# Fitting a nanobody to a bacterial endonuclease

A tryptophan, with its broad ring and single hydrogen-bond donor, sat on a strand near the start of the target, a bacterial endonuclease. The site around it combined strands and helices rich in leucine with a scattering of polar residues. The structures here were computed rather than measured, so every effect on binding is a prediction too.

Target sequence: MWWVYIIEAADGSLYTGITNHLLRRWLAHCQGKGAKYLRSRPPKCLVYVELQPDRSMASKREAAIKRLTRQQKLALIQSDLTR

Starting nanobody (VHH): QVQLVESGGGLVQAGGSLRLSCAASGRIYNIKYTGWYRQAPGKQRELVAAISNAGDTDYGDFVKGRFTISRGNAKNTVYLQMNSLSVEDTAVYYCAALVREPDPDTPRPYGYQPYWGQGTQVTVSS

This is the structural model for those sequences.
């Protein structure tokens, strides 16, 4: 089982990633042992999560989300809040 | 502040069953996922089962159909039904949840924060 997620960093930027162990990956980001992007922009919170059946599908979804504008990502995040 | 409370652990003979429950309380808007993790002495904490707010479930490979995670009727309560227990299932079982807290008026939506319970011991004797 693979997760696609968006992290809001302390500077307000949005980071998209995938993992097969969400809580462990989140902890690594918070400890500065995760993505280089987040080492200079400490993670603030997980703002979006979704499941994908495997790594290939998660990677495709990650790429699609990374192509979204900031406004489109915020709309995606907002749709998750109303569920 | 959010608290997760596990219950239902104890001593059981091999082949027996236990039902664990996890109740979340405090400032909760919703819970995206609740999961059960276990840790035996000298081993790493490993996923047992997880359930999403949409009802999607995931299980550790070692579960092999013996365990079932479900939502209870009580608000923010999740159960783990454990059947056909063996000595290798002996561990401390932790509840964990991704919780969104209620303050939607911030400049960005509240994200999910992980919370862990204190753990409940499950001991399976031969």
């Amino acid at each position: 089982m693979w997760w696609v997620y968006i992290i809001e960093a302390a500077d307000g930027s949005l980071y998209t990633g995938i993992t097969n162990h969400l809580l462990r990956r989140w902890l690594a980001h918070c400890q500065g042992k995760g993505a280089k992007y987040l080492r200079s922009r400490p993670p603030k919170c997980l703002v979006y999560v979704e499941l994908q059946p495997d790594r290939s599908m998660a990677s495709k979804r990650e790429a699609a989300i990374k192509r979204l504008t900031r406004q489109q990502k915020l709309a995606l995040i907002q749709s998750d809040l109303t569920r | 502040q959010v608290q997760l409370v596990e219950s239902g652990g104890g001593l059981v003979q091999a082949g027996g069953s236990l039902r664990l429950s996890c109740a979340a309380s405090g400032r909760i808007y919703n819970i995206k996922y609740t999961g059960w993790y276990r840790q035996a002495p000298g081993k790493q904490r490993e996923l047992v089962a997880a359930i999403s707010n949409a009802g999607d479930t995931d299980y550790g490979d070692f579960v092999k159909g013996r365990f079932t995670i479900s939502r209870g009727n009580a608000k923010n309560t999740v159960y783990l039904q454990m059947n056909s227990l063996s000595v290798e299932d002996t561990a401390v079982y932790y509840c964990a949840a991704l919780v969104r807290e209620p303050d939607p008026d911030t400049p960005r939506p509240y994200g999910y924060q992980p919370y862990w319970g204190q753990g409940t011991q499950v001991t399976v004797s031969s």

Numbering runs sequentially along each chain and follows no antibody scheme. All mutations were made in the binder, within the three loops called CDR1, CDR2 and CDR3, and each variant was built on the best design so far.

## 1. Lys32 to Trp

Lys32, in CDR1, lay against the target's Val49 and formed a salt bridge with its Asp80. Putting tryptophan here was predicted to make binding weaker than in the starting design.

The variant could not be placed reliably on the target. A bulky, neutral ring cannot pair with a carboxylate as lysine does, which may explain the loss. Lys32 stayed.

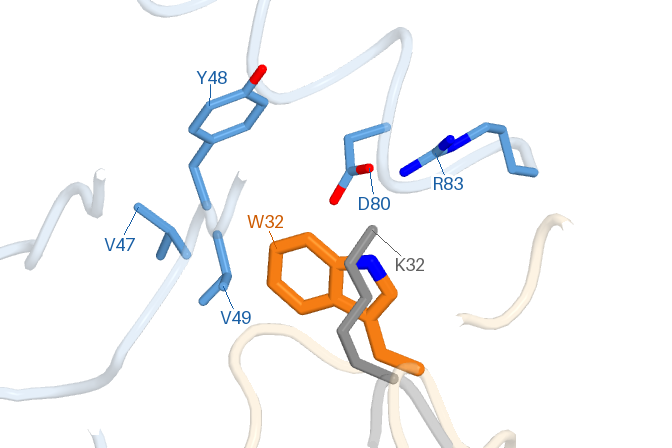
Lys32 to Trp, with the old side chain in gray, the new one in orange, and target residues including Val49 and Asp80 in blue. Throughout, dashed lines are the polar contacts of just the one model drawn; some don't hold up in repeat predictions, and the text doesn't count them.

## 2. Asp58 to Ile and Tyr110 to Trp

Asp58, in CDR2, rested against the target's Met1, while Tyr110, in CDR3, grazed its Leu81. Once they became isoleucine and tryptophan, the binder was expected to grip more loosely than the starting design.

No dependable complex emerged, and both mutations were dropped. Lost polarity at 58 or extra bulk at 110 could have been responsible.

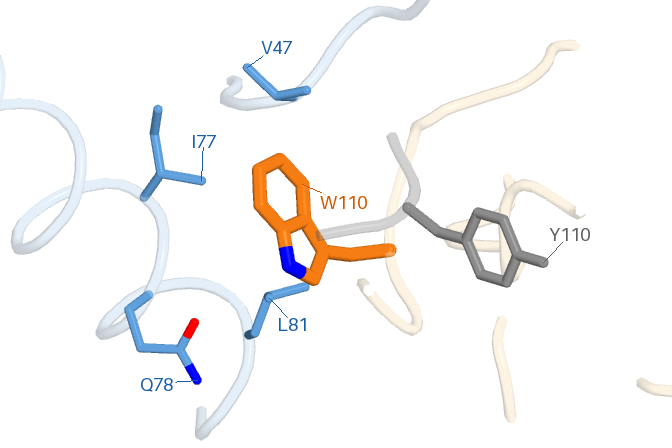
Tyr110 to Trp beside the target's Val47, Ile77, Gln78 and Leu81.

## 3. Tyr33 to Ile and Arg108 to Leu

Tyr33, in CDR1, leaned on the target's tryptophan, Trp3, whereas Arg108, in CDR3, had no lasting contact. The variant with isoleucine and leucine at these positions was predicted to be about as good a binder as the starting design.

Ile33 still met Trp3, and Leu108 only brushed the target's Gln78 and Leu81. The contact with Trp3 apparently did not require an aromatic partner. Neither mutation was kept.

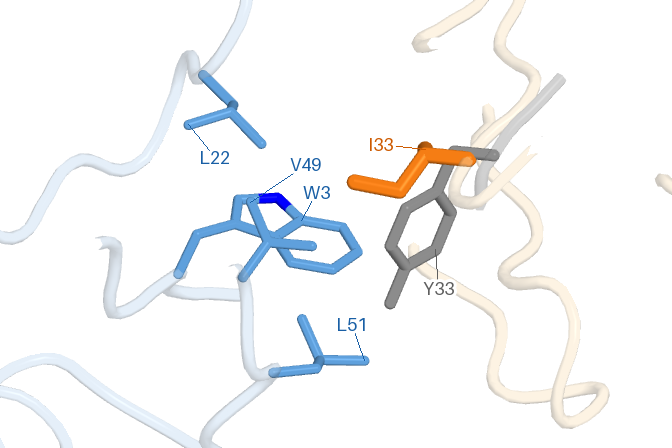
Tyr33 to Ile among the target's Trp3, Leu22, Val49 and Leu51.

## 4. Pro114 to Ala

Pro114, late in CDR3, sat against the target's Trp26. With alanine introduced, the computed affinity rose, and this variant became the best design so far.

Ala114 made only glancing contact with the target's Leu23 and Trp26, so its own contacts did not explain the gain. Proline's ring restricts the backbone, and removing it may have let the loop settle more comfortably.

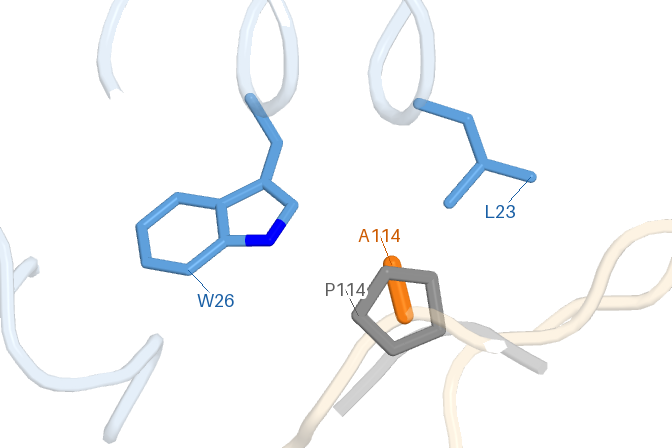
Pro114 to Ala next to the target's Leu23 and Trp26.

## 5. Ala114 to Ser

The new Ala114, lightly touching the target's Leu23 and Trp26, was changed to serine. With the best design so far as the baseline, predicted affinity stayed about level.

Ser114 formed a hydrogen bond to Trp26. Polar groups give up bonds to water when they meet at an interface, so the new bond may only have repaid that cost. Alanine was retained.

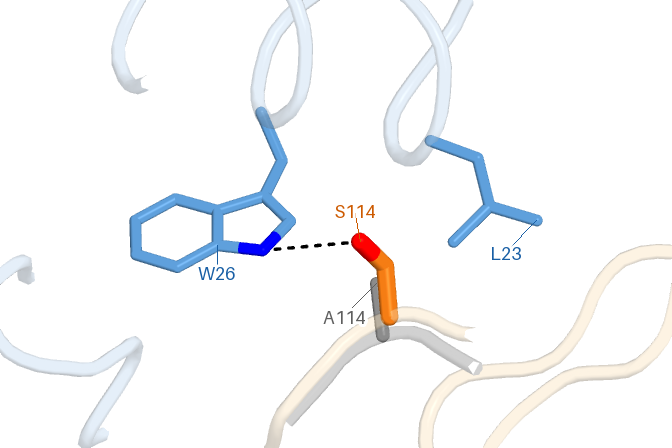
Ala114 to Ser with the target's Leu23 and Trp26.

## 6. Asp56 to Ser and Tyr112 to Pro

Asp56, in CDR2, contacted the target's Leu51. Tyr112, in CDR3, shared a backbone-to-backbone hydrogen bond with the target's Leu46, lay against that residue and Val49, and hydrogen-bonded to Asp80. Adding serine at 56 and proline at 112 was predicted to make binding much weaker.

The binding arrangement became uncertain, and the pair was discarded. Proline was the likelier cause, since it lacks a backbone NH and pairs poorly with a strand, although its effect was not isolated.

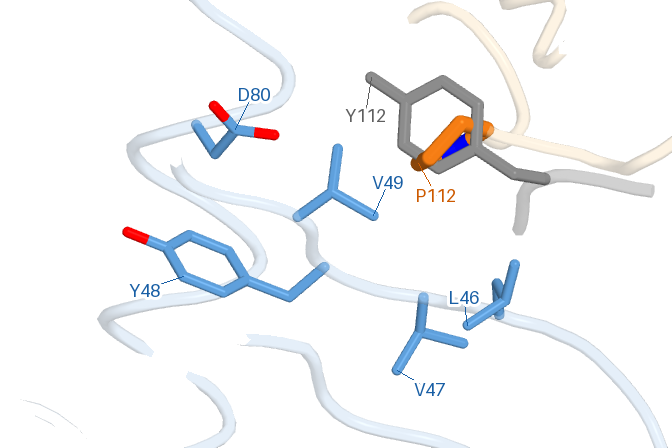
Tyr112 to Pro alongside the target's Leu46, Val49 and Asp80.

## 7. Leu98 to Phe and Tyr112 to Asn

Leu98, in CDR3, nestled among the target's Leu22, Leu23 and Leu46, while Tyr112 engaged its Leu46, Val49 and Asp80. Once phenylalanine and asparagine replaced them, the binder was expected to hold more loosely than the best design so far.

The model gave no trustworthy contacts. Phenylalanine may have crowded the leucines, or asparagine may have covered the nonpolar strand poorly. Neither was carried forward.

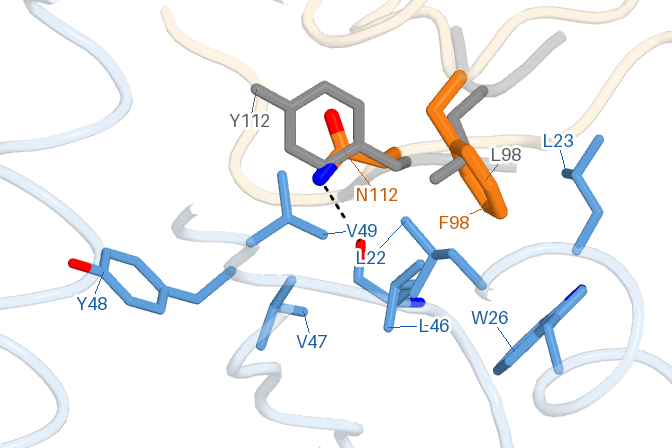
Leu98 to Phe and Tyr112 to Asn, with target residues including Leu22, Leu23, Leu46 and Val49.

## 8. Tyr112 to Phe

This mutation removed only the hydroxyl of Tyr112, the residue that hydrogen-bonded to the target's Asp80. The variant was modelled to be about as good a binder as the best design so far.

Phe112 lost that bond but preserved the backbone pairing with the target's Leu46 and the packing against Leu46 and Val49. The bond to Asp80 therefore seemed dispensable. With no gain, tyrosine stayed.

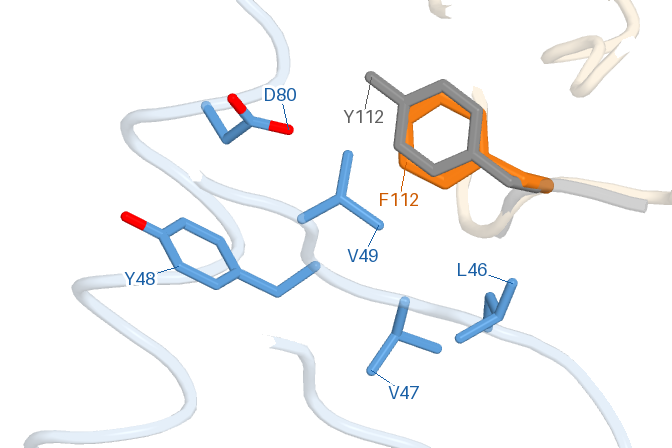
Tyr112 to Phe near the target's Leu46, Val49 and Asp80.

## 9. Tyr29 to His and Leu98 to Ser

Tyr29, in CDR1, skimmed the target's Leu81, and Leu98 met its Leu22, Leu23 and Leu46. With histidine at 29 and serine at 98, predicted affinity fell sharply.

No convincing placement was found, and the pair was set aside. A small, polar serine would leave the target's leucines poorly covered, making it the more plausible cause.

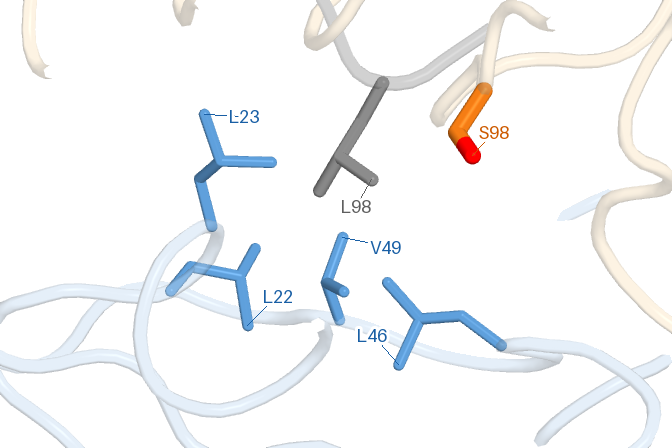
Leu98 to Ser amid the target's Leu22, Leu23, Leu46 and Val49.

## 10. Leu98 to Asn

Here Leu98 alone was changed, putting asparagine opposite the same target leucines. Relative to the best design so far, the mutation greatly lowered computed affinity.

The complex was too uncertain to interpret. Asparagine is close to leucine in size but polar, so this single change suggested that the patch needed a hydrophobic partner. Leu98 remained.

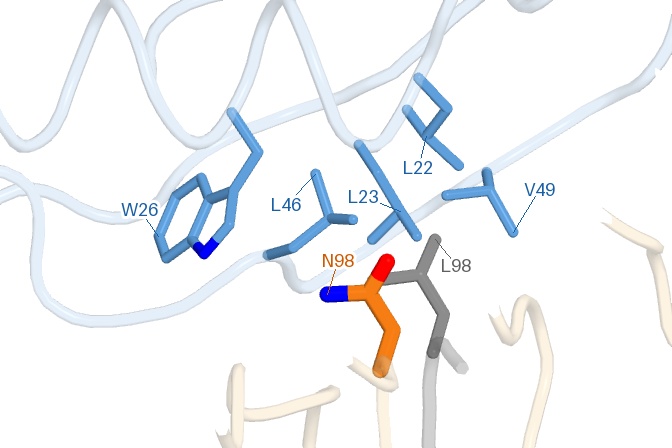
Leu98 to Asn with the target's Leu22, Leu23, Trp26, Leu46 and Val49.

## 11. Arg100 to Met and Pro109 to Trp

In CDR3, Arg100 formed a salt bridge with the target's Asp80 and pressed against its Leu81, which Pro109 just reached. Adding methionine at 100 and tryptophan at 109 was predicted to make binding weaker.

The variant had no well-defined position on the target and was dropped. Methionine could preserve nonpolar contact but not the charge pair, a likely cost, though tryptophan's bulk may also have mattered.

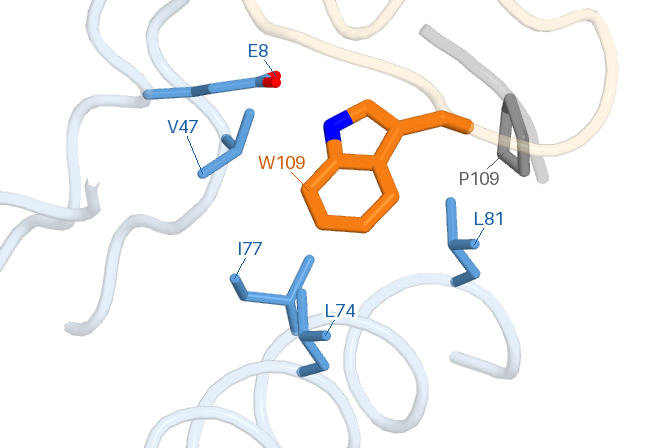
Pro109 to Trp with target residues including Leu74, Ile77 and Leu81.

## 12. Tyr33 to Glu and Tyr112 to Leu

Tyr33 now lay against the target's Trp3 and Leu23, and Tyr112 still engaged its Leu46, Val49 and Asp80. Once they became glutamate and leucine, the binder was expected to grip more tightly than the best design so far. Both mutations were carried forward.

Glu33 hydrogen-bonded to Trp3 and to the backbone of Leu23. Leu112 gave up the bond to Asp80 but kept the backbone pairing and nonpolar contacts. CDR2 contacts also shifted: Ser52 gained the target's Trp3 and Leu51, Asp56 moved from Leu51 to Met1, and Asp58 left Met1.

A carboxylate is a good acceptor for ring and backbone NH groups, and leucine suits a hydrophobic strand. Either mutation, or the accompanying rearrangement, could have supplied the gain.

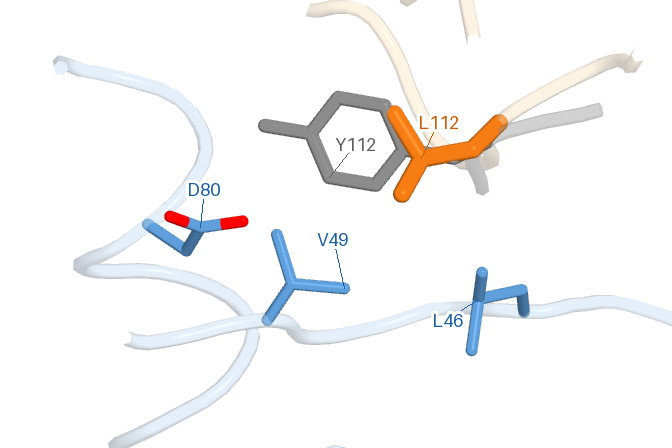
Tyr112 to Leu beside the target's Leu46, Val49 and Asp80.

## 13. Tyr29 to His and Asp58 to Ser

In the updated complex, Tyr29 rested on the target's Arg83, while Asp58 touched and hydrogen-bonded to its His21. The variant with histidine at 29 and serine at 58 was predicted to be a better binder than the best design so far, and it took that place.

His29 made no persistent contact. Ser58 kept the bond to His21 and added one to the backbone of the target's Asn20, while Arg100 gained a bond to the backbone of its Val47. The short hydroxyl side chain may have fitted the target's loop more closely, but its share could not be separated from that of His29.

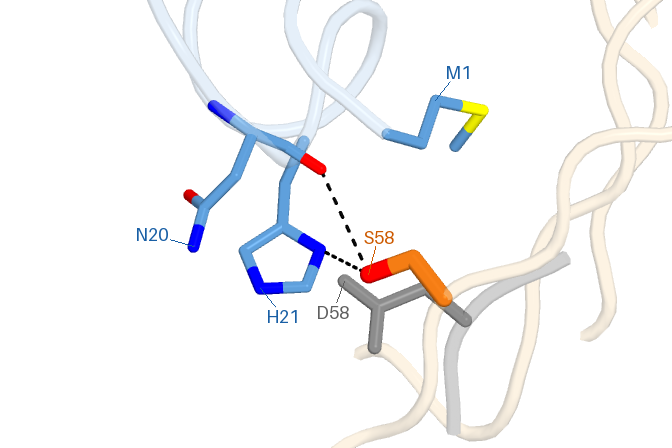
Asp58 to Ser by the target's Met1, Asn20 and His21.

## 14. Ser52 to Leu and Arg108 to Asn

Ser52, in CDR2, was tucked against the target's Met1, Trp3 and Leu51, while Arg108 still lacked a regular partner. With leucine at 52 and asparagine at 108, modelled affinity fell steeply.

The new contacts could not be established, and neither mutation was kept. Although the surroundings of position 52 were hydrophobic, they probably left too little room for leucine.

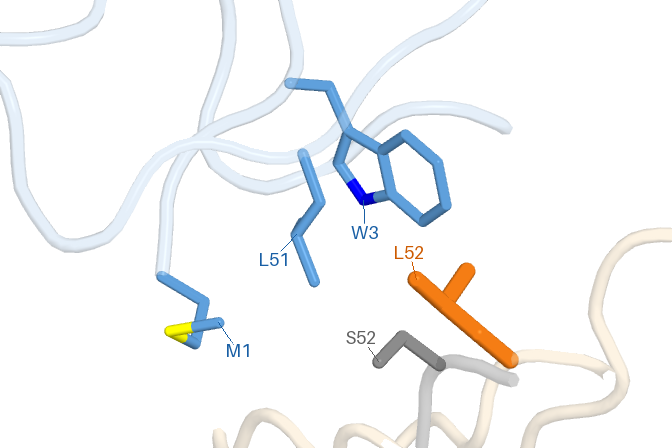
Ser52 to Leu among the target's Met1, Trp3 and Leu51.

## 15. His29 to Phe and Asn53 to Asp

His29 had no stable contact, and Asn53, in CDR2, only brushed the target's Trp3 and Leu51. With the best design so far as the baseline, phenylalanine at 29 and aspartate at 53 lowered predicted affinity.

Phe29 settled against the target's Arg83 and Asp53 kept the same light contacts, but Ser58 lost its bond to the backbone of the target's Asn20. That loss, or a charge beside nonpolar residues, may have outweighed the added packing. The pair was rejected.

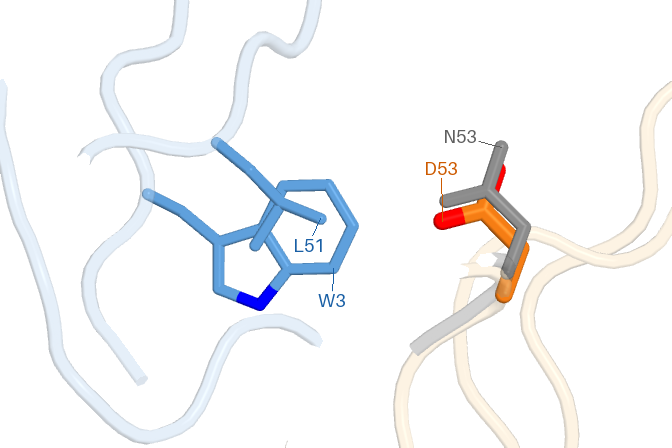
Asn53 to Asp near the target's Trp3 and Leu51.

## 16. Ser52 to Phe and Tyr110 to Phe

Ser52 adjoined the target's Met1, Trp3 and Leu51, and Tyr110 now lay against its Leu81. Putting phenylalanine at both positions was predicted to make binding far weaker.

No credible complex resulted, and both were discarded. Position 110 lost only a hydroxyl whereas position 52 gained a whole ring, so crowding at 52 was the more likely explanation.

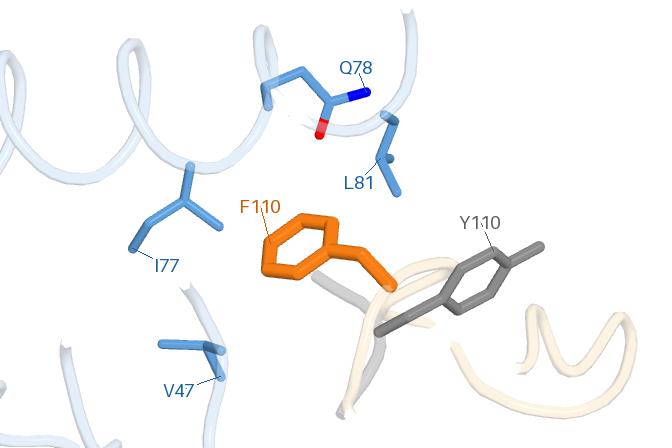
Tyr110 to Phe with the target's Val47, Ile77, Gln78 and Leu81.

## 17. Ser58 to Phe and Tyr110 to Phe

Ser58 hydrogen-bonded to the target's His21 and Asn20 backbone, and Tyr110 contacted its Leu81. Once both became phenylalanine, the binder was expected to grip much more loosely than the best design so far.

Phe110 still met Leu81, but Phe58 traded the hydrogen bonds for contact with the target's Met1, and Arg100 lost its bond to the backbone of the target's Val47. These losses pointed toward position 58 without clearing Phe110. Neither was retained.

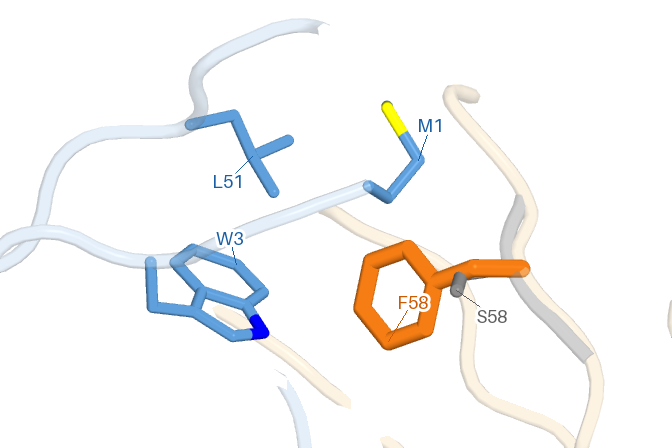
Ser58 to Phe, with the old binder laid onto the new pose, beside the target's Met1, Trp3 and Leu51.

## 18. Ser52 to Arg

Ser52, bordered by the target's Met1, Trp3 and Leu51, was changed on its own to arginine. This variant was predicted to be a far worse binder than the best design so far.

Its placement was unreliable. Arginine brought charge as well as length, but bulk was the feature it shared with leucine and phenylalanine, suggesting that this position needed to be small. Serine stayed.

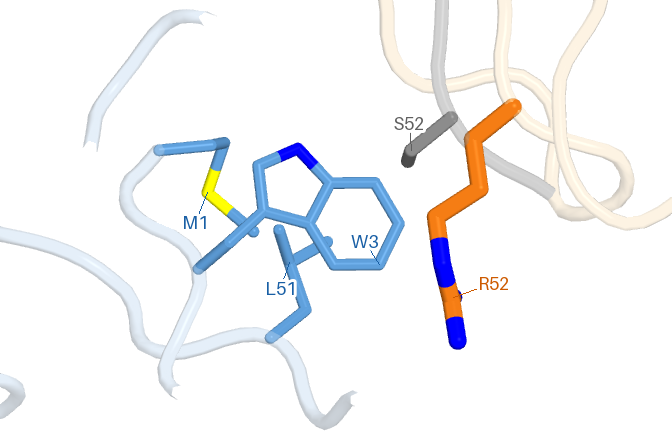
Ser52 to Arg with the target's Met1, Trp3 and Leu51.

## 19. Asp56 to Ser

Asp56 rested against the target's Met1. With serine introduced, computed affinity held roughly steady, and the mutation was not adopted.

Ser56 maintained the contact, so the negative charge seemed unimportant. This also supported blaming proline in variant 6, although the surrounding interface had changed since then.

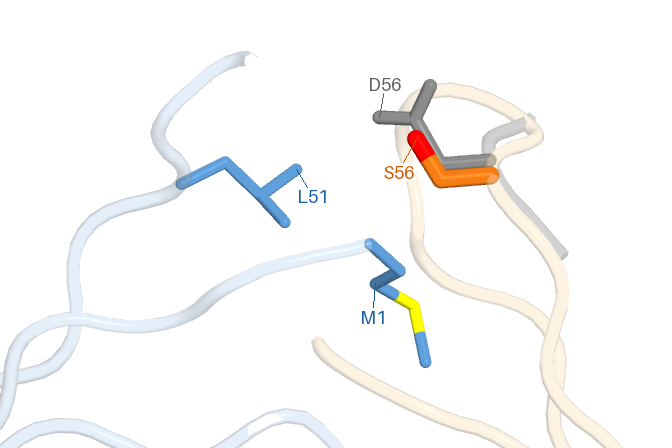
Asp56 to Ser next to the target's Met1 and Leu51.

## The resulting design

The best design overall was variant 13, which carried Tyr29 to His, Tyr33 to Glu, Asp58 to Ser, Tyr112 to Leu and Pro114 to Ala. It was predicted to bind far better than the starting nanobody, and its interface was modelled with confidence.

Final sequence: QVQLVESGGGLVQAGGSLRLSCAASGRIHNIKETGWYRQAPGKQRELVAAISNAGDTSYGDFVKGRFTISRGNAKNTVYLQMNSLSVEDTAVYYCAALVREPDPDTPRPYGLQAYWGQGTQVTVSS

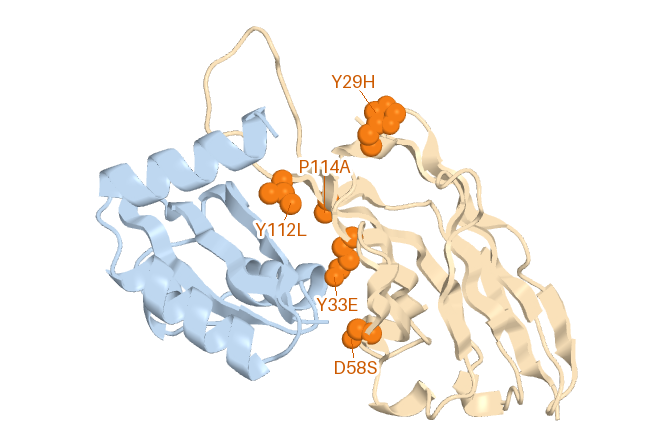
The whole final complex, with the target in pale blue, the binder in pale orange, and side chains that differ from the start as orange spheres.

## What this target wants from a binder

The predictions favored a hydrophobic center, with the binder's Leu98 against the target's Leu22, Leu23 and Leu46. Beside it, they favored a residue at 112 able to pair with the backbone of the target's Leu46 while covering Leu46 and Val49, as leucine, tyrosine and phenylalanine all did. The binder's framework residues Tyr37, Leu47 and Trp116 extended the contact along the target's helix, but were never varied.

Around that center, the favored design used well-placed polar groups. Glu33 bonded to the target's Trp3 and Leu23 backbone, Ser58 to its His21 and Asn20 backbone, and Arg100 to its Asp80 and Val47 backbone, though none of these binder positions was changed alone. The predictions also preferred lysine to tryptophan at 32, a small serine at 52, and alanine or serine to proline at 114, while position 56 accepted either aspartate or serine.

They argued most clearly against polar residues at 98 and large ones at 52. On the less direct evidence of paired mutations, they also discouraged proline or asparagine at 112, bulky nonpolar residues at 58, and loss of the positive charge at 100.